Fitting a helical minibinder to a polymerase beta nucleotidyltransferase domain

How does a small helical protein grip a surface that mixes exposed carboxylates with aromatic and aliphatic side chains? Acidic groups invite lysine and arginine, but a salt bridge must repay the cost of taking water away from both partners, while nonpolar contacts depend on close fit. This is the problem posed by our target, a bacterial polymerase beta nucleotidyltransferase domain-containing protein. All structures and binding outcomes here come from computer prediction, and none is measured.

Target sequence: MTAISPKVCDRFGLKPHTISAIQRVFAKYPQVERAILYGSRAKGNYRPGSDIDLTLFGDNLSYADLCRIETEIDDLLLPYTLDLSLYAQIDNADLREHIQRVGLVFYPS

Starting binder, 79 residues: GEKKIKALLKNPKALVEYIANISWPEEKRVLRVARRMGFSKEELEKLLEAAKEEIAKNPKNFDAQKLARLFERKLRRLQ

A model of the two together, with the target as the first chain:
Amino acid sequence: MTAISPKVCDRFGLKPHTISAIQRVFAKYPQVERAILYGSRAKGNYRPGSDIDLTLFGDNLSYADLCRIETEIDDLLLPYTLDLSLYAQIDNADLREHIQRVGLVFYPS
Amino acid sequence: GEKKIKALLKNPKALVEYIANISWPEEKRVLRVARRMGFSKEELEKLLEAAKEEIAKNPKNFDAQKLARLFERKLRRLQ
Repeated sequence: MTAISPKVCDRFGLKPHTISAIQRVFAKYPQVERAILYGSRAKGNYRPGSDIDLTLFGDNLSYADLCRIETEIDDLLLPYTLDLSLYAQIDNADLREHIQRVGLVFYPS
Repeated sequence: GEKKIKALLKNPKALVEYIANISWPEEKRVLRVARRMGFSKEELEKLLEAAKEEIAKNPKNFDAQKLARLFERKLRRLQ
């Protein structure tokens, strides 16, 4: 059985410290109920420079919260491009279908 | 391509009109180029003003909202 993968520490094609740093920002905001990763990193066809595509769920999560979270993650100076959104604000049908089809739980872990 | 998007990012009104007429996944390229480009403070202020005007007219233009947030963050970093 043993599924010993040399890539265990690189979930979503990201270093564990990168994942933890972003998750710690989300943890500061109780109104963030979930963060769903989508896009190439969810599909597994990412490149090293691919975006980190995340969408946030939370009934009490405001646009002001999104802006604060985005700023805090940007201040981490990670070598990745973050694309962050509120799921409730997504009205593009193709994007919503994509998220439903490929989305992976990024947070909570 | 990227050359066209760089030109749009130097013309705030053209940029906002362009982003109003595209959707996912094409808008991601605009955001990626904008993230990597350098702008003067004056350029960012004009871009942010244009994005805010579009948001006021069409609050559901979430791509304009994303651009506004990006320009605000870049302005903050120029402090």

The starting binder uses mainly its third and fifth helices. From the third, Lys28 reaches the target's Asp51, Asp53 and Asp83, and Trp24 rests near the target's Leu95. The fifth presents basic side chains to the target's Glu70, Asp74, Asp75 and Asp83. Each step mutates the binder and is compared with the baseline, the best design so far.

We begin with p.Lys52Glu, a charge reversal in the binder's fourth helix, where the lysine has no lasting contact with the target. The mutation is predicted to be neutral. The glutamate finds no partner either, which probably explains the indifference, and the baseline stays.

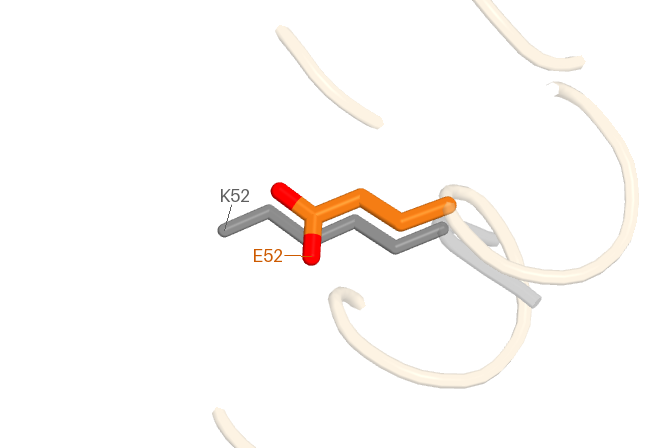
The p.Lys52Glu site, with the old side chain in gray and the new in orange; target residues, blue in these close-ups, are too distant to appear. Here and below, any dashes link polar atoms that lie close in one sampled model; a bond that most other predictions lack is treated as absent in the text.

In p.Arg73Ile, the fifth helix gives up an arginine that lies against the target's Glu70 and Asp74 and forms a salt bridge with Glu70. Predicted binding is much stronger, and this becomes the baseline. Isoleucine lies against the same residues without the charge. Elsewhere, binder Trp24 picks up the target's Asn92, and binder Ala68 meets the target's Tyr63. Even acidic side chains have nonpolar stems, and covering these may be worth more than another salt bridge to Glu70, which binder Arg69 already serves.

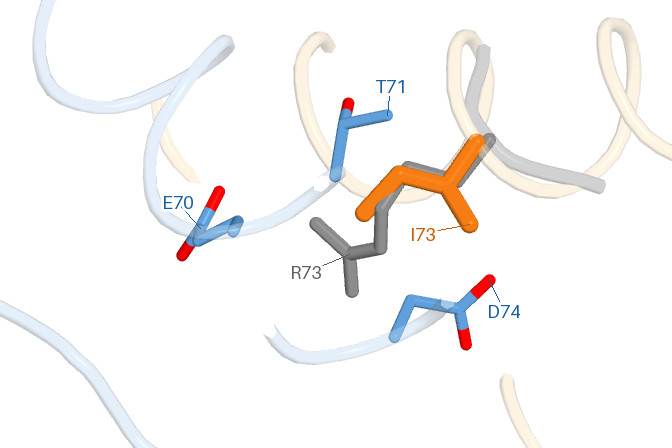
The p.Arg73Ile mutation beside target Glu70, Thr71 and Asp74.

The next step combines p.Ser23His, p.Gln65Phe, p.Ile73Asn and p.Arg77Asn. On the target, the serine hydrogen-bonds to Asn92, the glutamine touches Tyr63, the isoleucine covers Glu70 and Asp74, and the arginine pairs with Asp74. The calculation strongly disfavors the set, and it is dropped. No reliable binding arrangement emerges, so we cannot divide the blame.

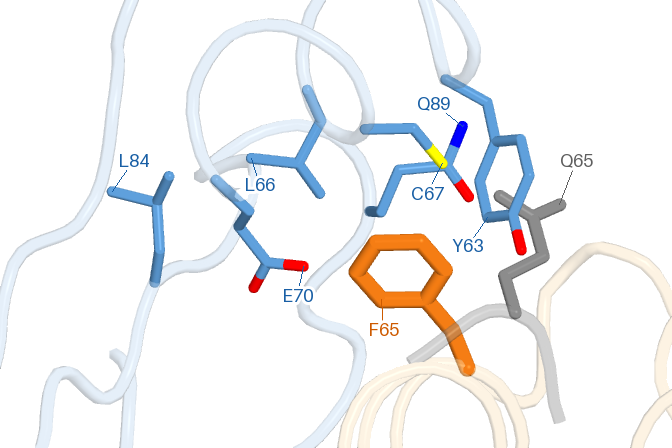
The p.Gln65Phe mutation with target Tyr63, Leu66, Cys67, Glu70, Leu84 and Gln89.

Now consider p.Arg69Leu. This fifth-helix arginine runs along the target's Tyr63, Leu66, Cys67 and Glu70, forms a salt bridge with Glu70 and hydrogen-bonds to the backbone of Leu84. The mutation is predicted to be severely deleterious and is rejected. The model no longer places the binder with confidence. Leucine is nonpolar like the arginine's stem, but it presumably cannot replace the reach and polar bonds of the guanidinium tip.

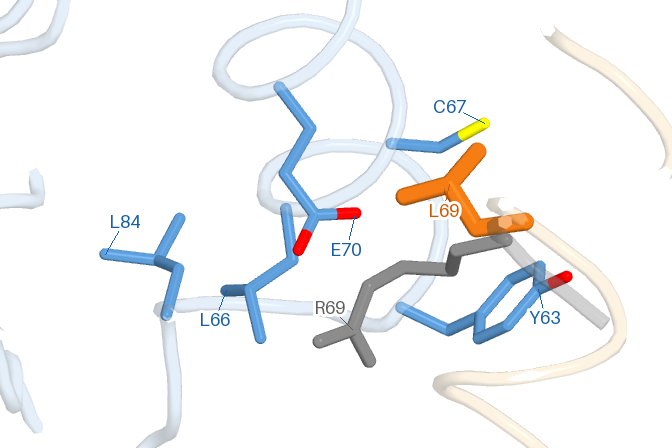
The p.Arg69Leu variant laid onto the earlier pose, near target Tyr63, Leu66, Cys67, Glu70 and Leu84.

With p.Lys60His we move to the loop before the fifth helix, where the lysine makes no stable target contact. The modelled interaction gets weaker, so the baseline holds. Histidine also stays clear of the target, while binder Ala68 and Glu72 lose contacts with the target's Tyr63. The effect may be indirect, through the seating of the helix.

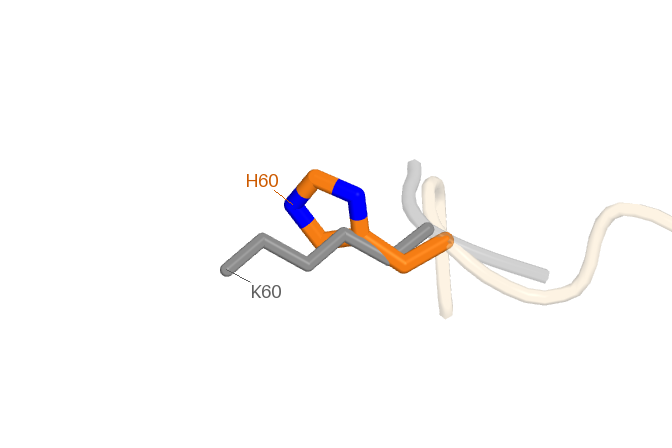
The p.Lys60His site, with no target residue near enough to draw.

Another step changes the fifth helix through p.Phe62Gln, p.Gln65Ser, p.Ala68Gly and p.Glu72Met. The phenylalanine rests on the target's Gln89, the glutamine and alanine touch its Tyr63, and the glutamate hydrogen-bonds to Tyr63 while lying against Cys67. Predicted binding is far weaker, and the set is discarded. There is no trustworthy complex to inspect, though disturbing so much around one tyrosine is a plausible cause.

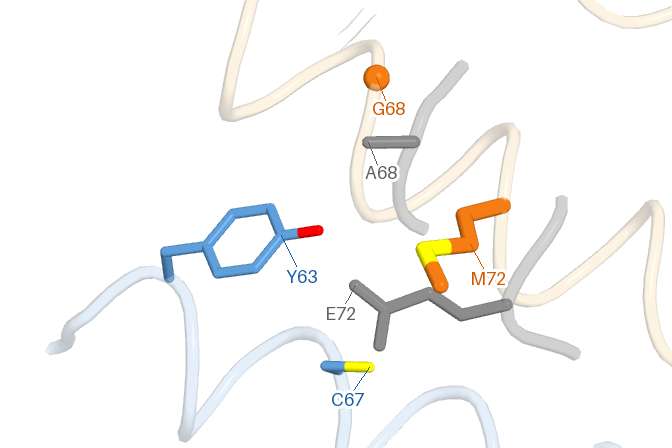
The p.Glu72Met and p.Ala68Gly mutations laid onto the earlier pose, beside target Tyr63 and Cys67.

Taken alone, p.Phe62Gln replaces the aromatic ring on the target's Gln89 with an amide. It is heavily disfavored by the calculation and is not kept. The glutamine still touches Gln89 and adds a hydrogen bond to its backbone, but binder Trp24 loses the target's Asn92 and binder Ala68 loses Tyr63. In this background, the new bond apparently does not repay the lost ring and the adjustments elsewhere.

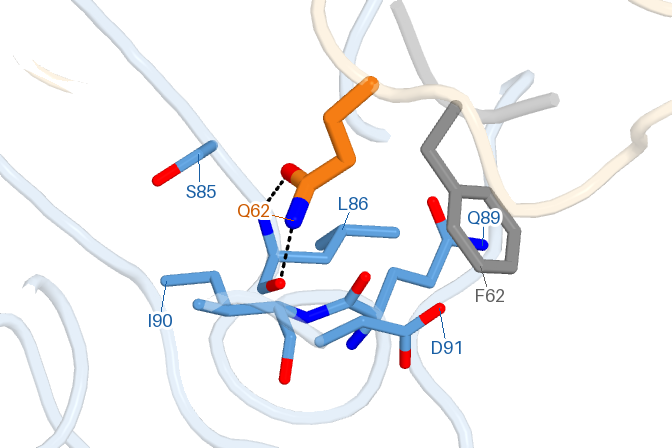
The p.Phe62Gln mutation with target Ser85, Leu86, Gln89, Ile90 and Asp91.

We also see p.Glu72Met alone, replacing the glutamate that hydrogen-bonds to the target's Tyr63 and touches Cys67. The modelled interaction gets much weaker, and Glu72 stays. Methionine finds no steady partner, the binder shifts, and its contacts with the target's Asn92 disappear. The glutamate probably helps position the helix, with a carboxylate that accepts a hydrogen bond far better than a thioether can.

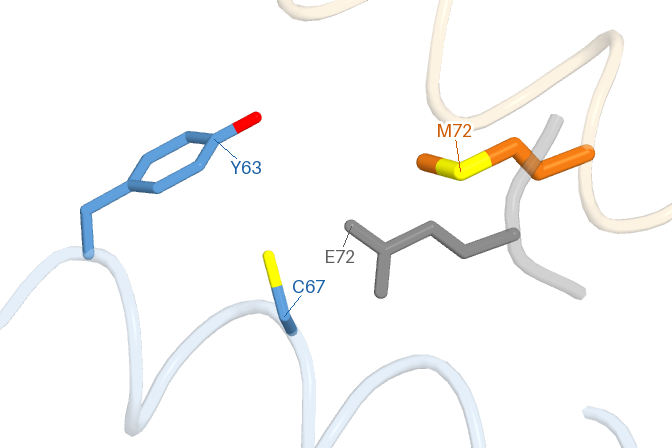
The p.Glu72Met mutation beside target Tyr63 and Cys67.

Next come p.Arg32Glu, p.Ala68Phe, p.Glu72Asp and p.Arg76Glu. Binder Arg32 pairs with the target's Asp51, and Arg76 pairs with its Asp75 while touching Thr71. Ala68 and Glu72 both meet the target's Tyr63, with Glu72 also against Cys67. Together the mutations are predicted to be highly deleterious, and none is retained. The binder's placement becomes uncertain. Charge repulsion is a likely contributor, but crowding by phenylalanine or the shorter reach of aspartate could also matter.

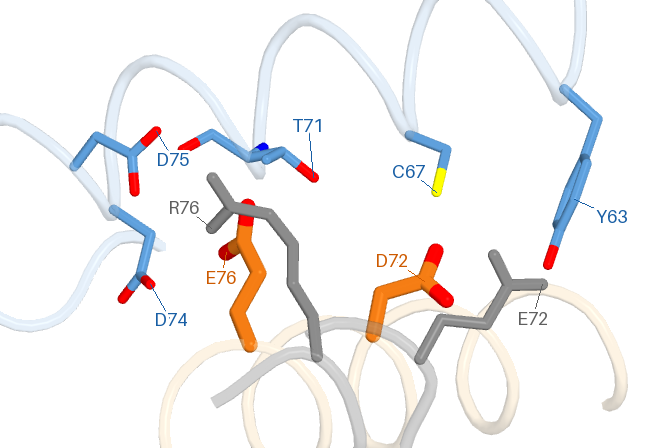
The p.Glu72Asp and p.Arg76Glu mutations laid onto the earlier pose, with target Tyr63, Cys67, Thr71, Asp74 and Asp75.

The mutation p.Ile73Val removes a single carbon from the side chain covering the target's Glu70 and Asp74. Predicted binding is much weaker, so isoleucine remains. Valine only grazes Asp74 and no longer reaches Glu70. Set beside the arginine result, this suggests that the position needs a nonpolar side chain long enough to fill the gap.

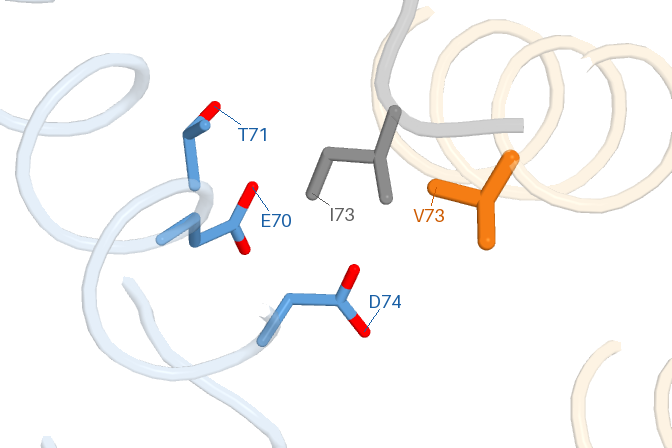
The p.Ile73Val mutation beside target Glu70, Thr71 and Asp74.

On its own, p.Ala68Gly deletes the methyl group that touches the target's Tyr63. The calculation strongly disfavors it, and the baseline is unchanged. No dependable pose is found. In this arrangement the methyl may be a needed support, and glycine also tends to loosen helices.

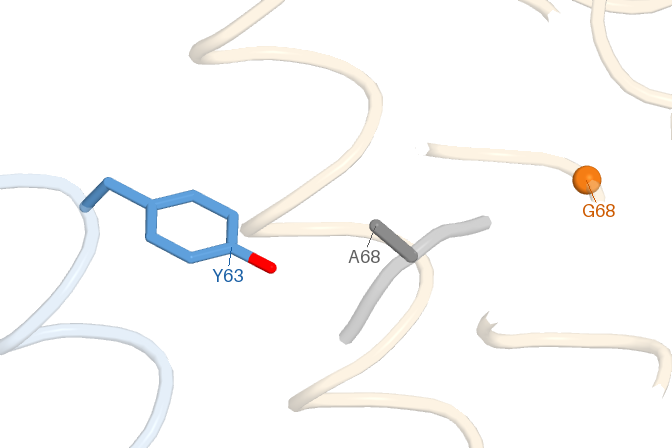
The p.Ala68Gly variant laid onto the earlier pose, beside target Tyr63.

A further step joins p.Ala51Leu, p.Phe62Gln, p.Glu72Met and p.Ile73Arg. The fourth-helix alanine has no target partner, while the other residues meet the target's Gln89, its Tyr63 and Cys67, and its Glu70 and Asp74, respectively. The modelled interaction gets far weaker, and the combination is set aside. Leucine and methionine make no lasting contact, glutamine bonds to the Gln89 backbone, and arginine forms salt bridges with Glu70 and Asp74. Those bonds do not rescue a set in which all but the leucine have already fared poorly in single comparisons.

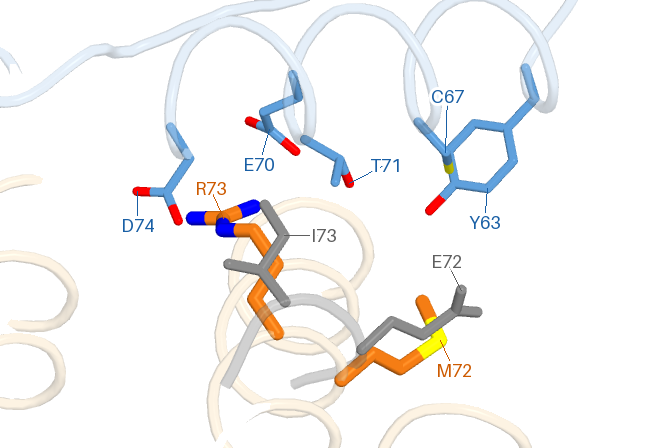
The p.Ile73Arg and p.Glu72Met mutations with target Tyr63, Cys67, Glu70, Thr71 and Asp74.

Now take p.Arg35Leu, p.Phe62Thr, p.Lys66Gly and p.Arg77Tyr. Binder Arg35 lies on the target's Thr81 and bonds to the Leu82 backbone, Phe62 meets Gln89, and Lys66 and Arg77 pair with the target's Asp83 and Asp74. This set is predicted to be very deleterious and is not adopted. The model cannot settle on a complex. Stripping positive charge from an acidic interface may be responsible, but no individual mutation is isolated.

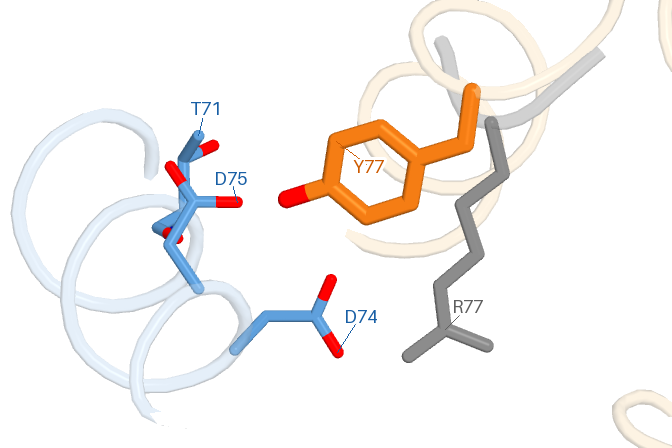
The p.Arg77Tyr mutation laid onto the earlier pose, near target Thr71, Asp74 and Asp75.

The following step groups p.Lys57Arg, p.Lys60His, p.Phe62Gln and p.Asp63Ala around the loop between the fourth and fifth helices. Of the old residues, only Phe62 steadily touches the target, at Gln89. Predicted binding is stronger, and all are carried into a new baseline. Binder His60 now lies against the target's Gln89 and Asp91 and hydrogen-bonds to Asp91, while Gln62 bonds to the Gln89 backbone and touches Ile90. Binder Trp24 trades the target's Asn92 for Tyr38 and His98, and the new Arg57 and Ala63 make no contact. Since the histidine and glutamine were each disfavored alone, the gain seems cooperative, perhaps through a reseated loop, and belongs to the whole set.

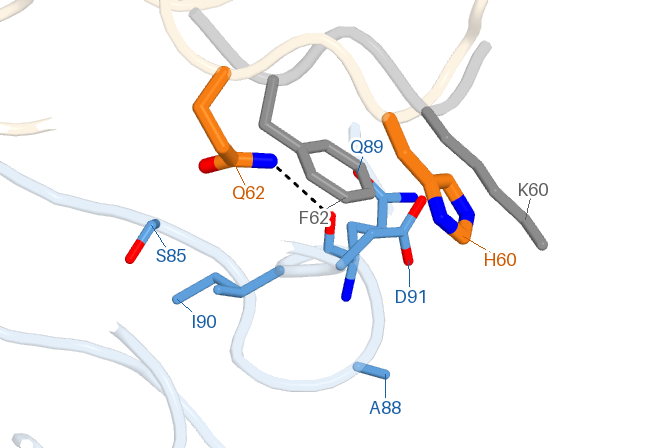
The p.Phe62Gln and p.Lys60His mutations, with the old binder laid onto the new pose, near target Ser85, Ala88, Gln89, Ile90 and Asp91.

We return to p.Ala68Gly on this baseline, where the alanine has no steady target contact. The mutation is favored by the calculation and is carried forward. The backbone of binder Gly68 and Arg69 now hydrogen-bonds to the target's Tyr63, although binder Gln65 loses its hold on that residue. A reasonable inference is that the methyl was useful while it touched the tyrosine, whereas here its removal lets the tyrosine approach the main chain.

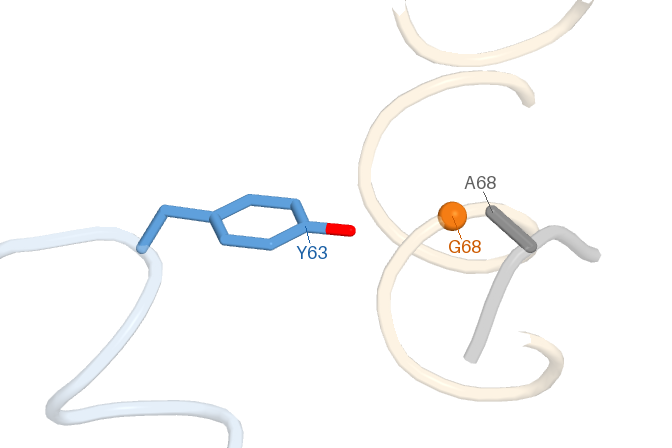
The p.Ala68Gly mutation beside target Tyr63.

In the first helix, p.Lys6Arg replaces a lysine that does not engage the target. Predicted binding is essentially unchanged, and the baseline stands. Arginine keeps the charge and likewise touches nothing on the target, so little effect is expected.

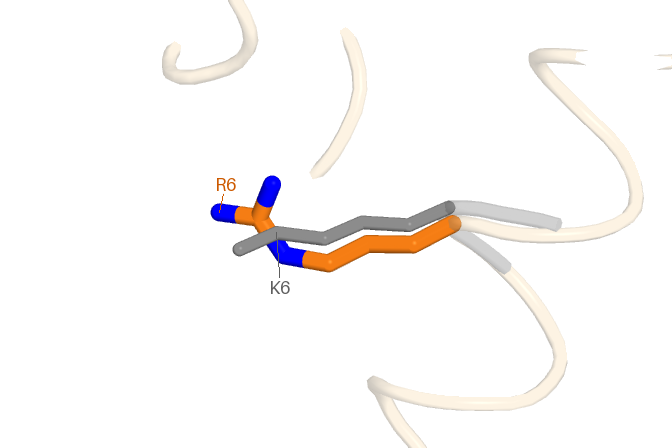
The p.Lys6Arg site, with no target residue within drawing distance.

With p.Lys66Glu, we reverse the charge of a fifth-helix lysine that forms a salt bridge with the target's Asp83. The modelled interaction gets much weaker, and lysine is retained. No credible pose remains, probably because attraction has turned into repulsion at an aspartate that already has binder Glu27 nearby.

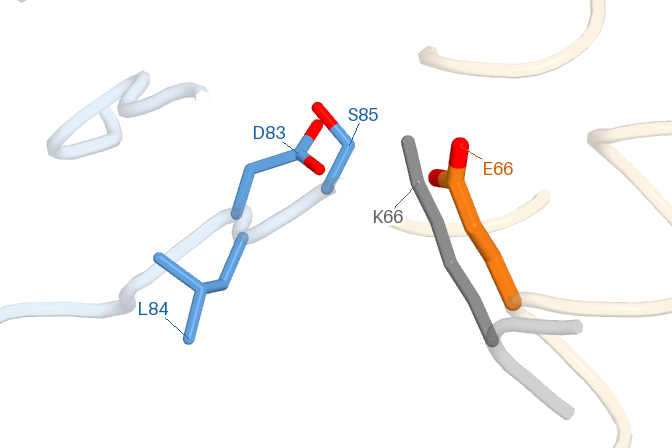
The p.Lys66Glu mutation with target Asp83, Leu84 and Ser85.

The best design overall carries p.Lys57Arg, p.Lys60His, p.Phe62Gln, p.Asp63Ala, p.Ala68Gly and p.Arg73Ile. Its predicted binding is far stronger than that of the start, and its interface is modelled with confidence.

Final binder: GEKKIKALLKNPKALVEYIANISWPEEKRVLRVARRMGFSKEELEKLLEAAKEEIARNPHNQAAQKLGRLFEIKLRRLQ

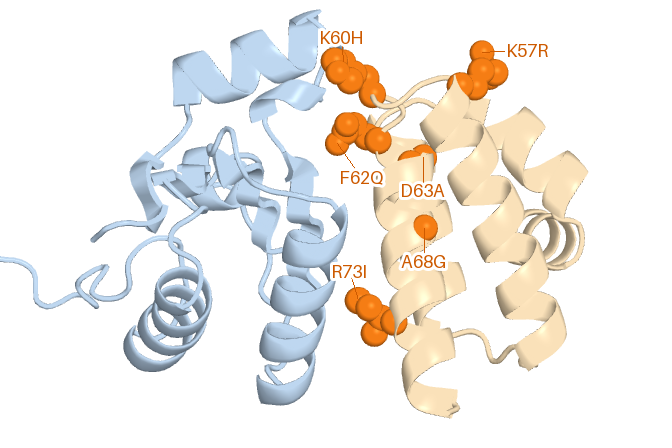
The final complex, with the target in pale blue, the binder in pale orange and side chains that differ from the start as orange spheres.

What, then, does this target want? The predictions favor positive charge in particular places: binder Lys66 opposite the target's Asp83, and binder Arg69 reaching across Tyr63, Leu66 and Cys67 to Glu70 and the Leu84 backbone. At binder position 73 they favor isoleucine against the target's Glu70, and at 72 glutamate beside its Cys67. Binder Trp24, Lys28, Arg35 and Arg77 also carry the modelled interface, supplying an aromatic ring for the target's Tyr38 and Leu95, charge for its aspartates and a bond to its Leu82 backbone, but none is tested alone.

Other preferences depend on context. Binder His60 and Gln62 are favored at the target's Gln89 to Asp91 stretch in company with Arg57 and Ala63, and Gly68 is favored only on that background. The calculations advise against making those changes piecemeal, and against an acid at binder position 66, leucine at 69, methionine at 72, or valine or arginine at 73.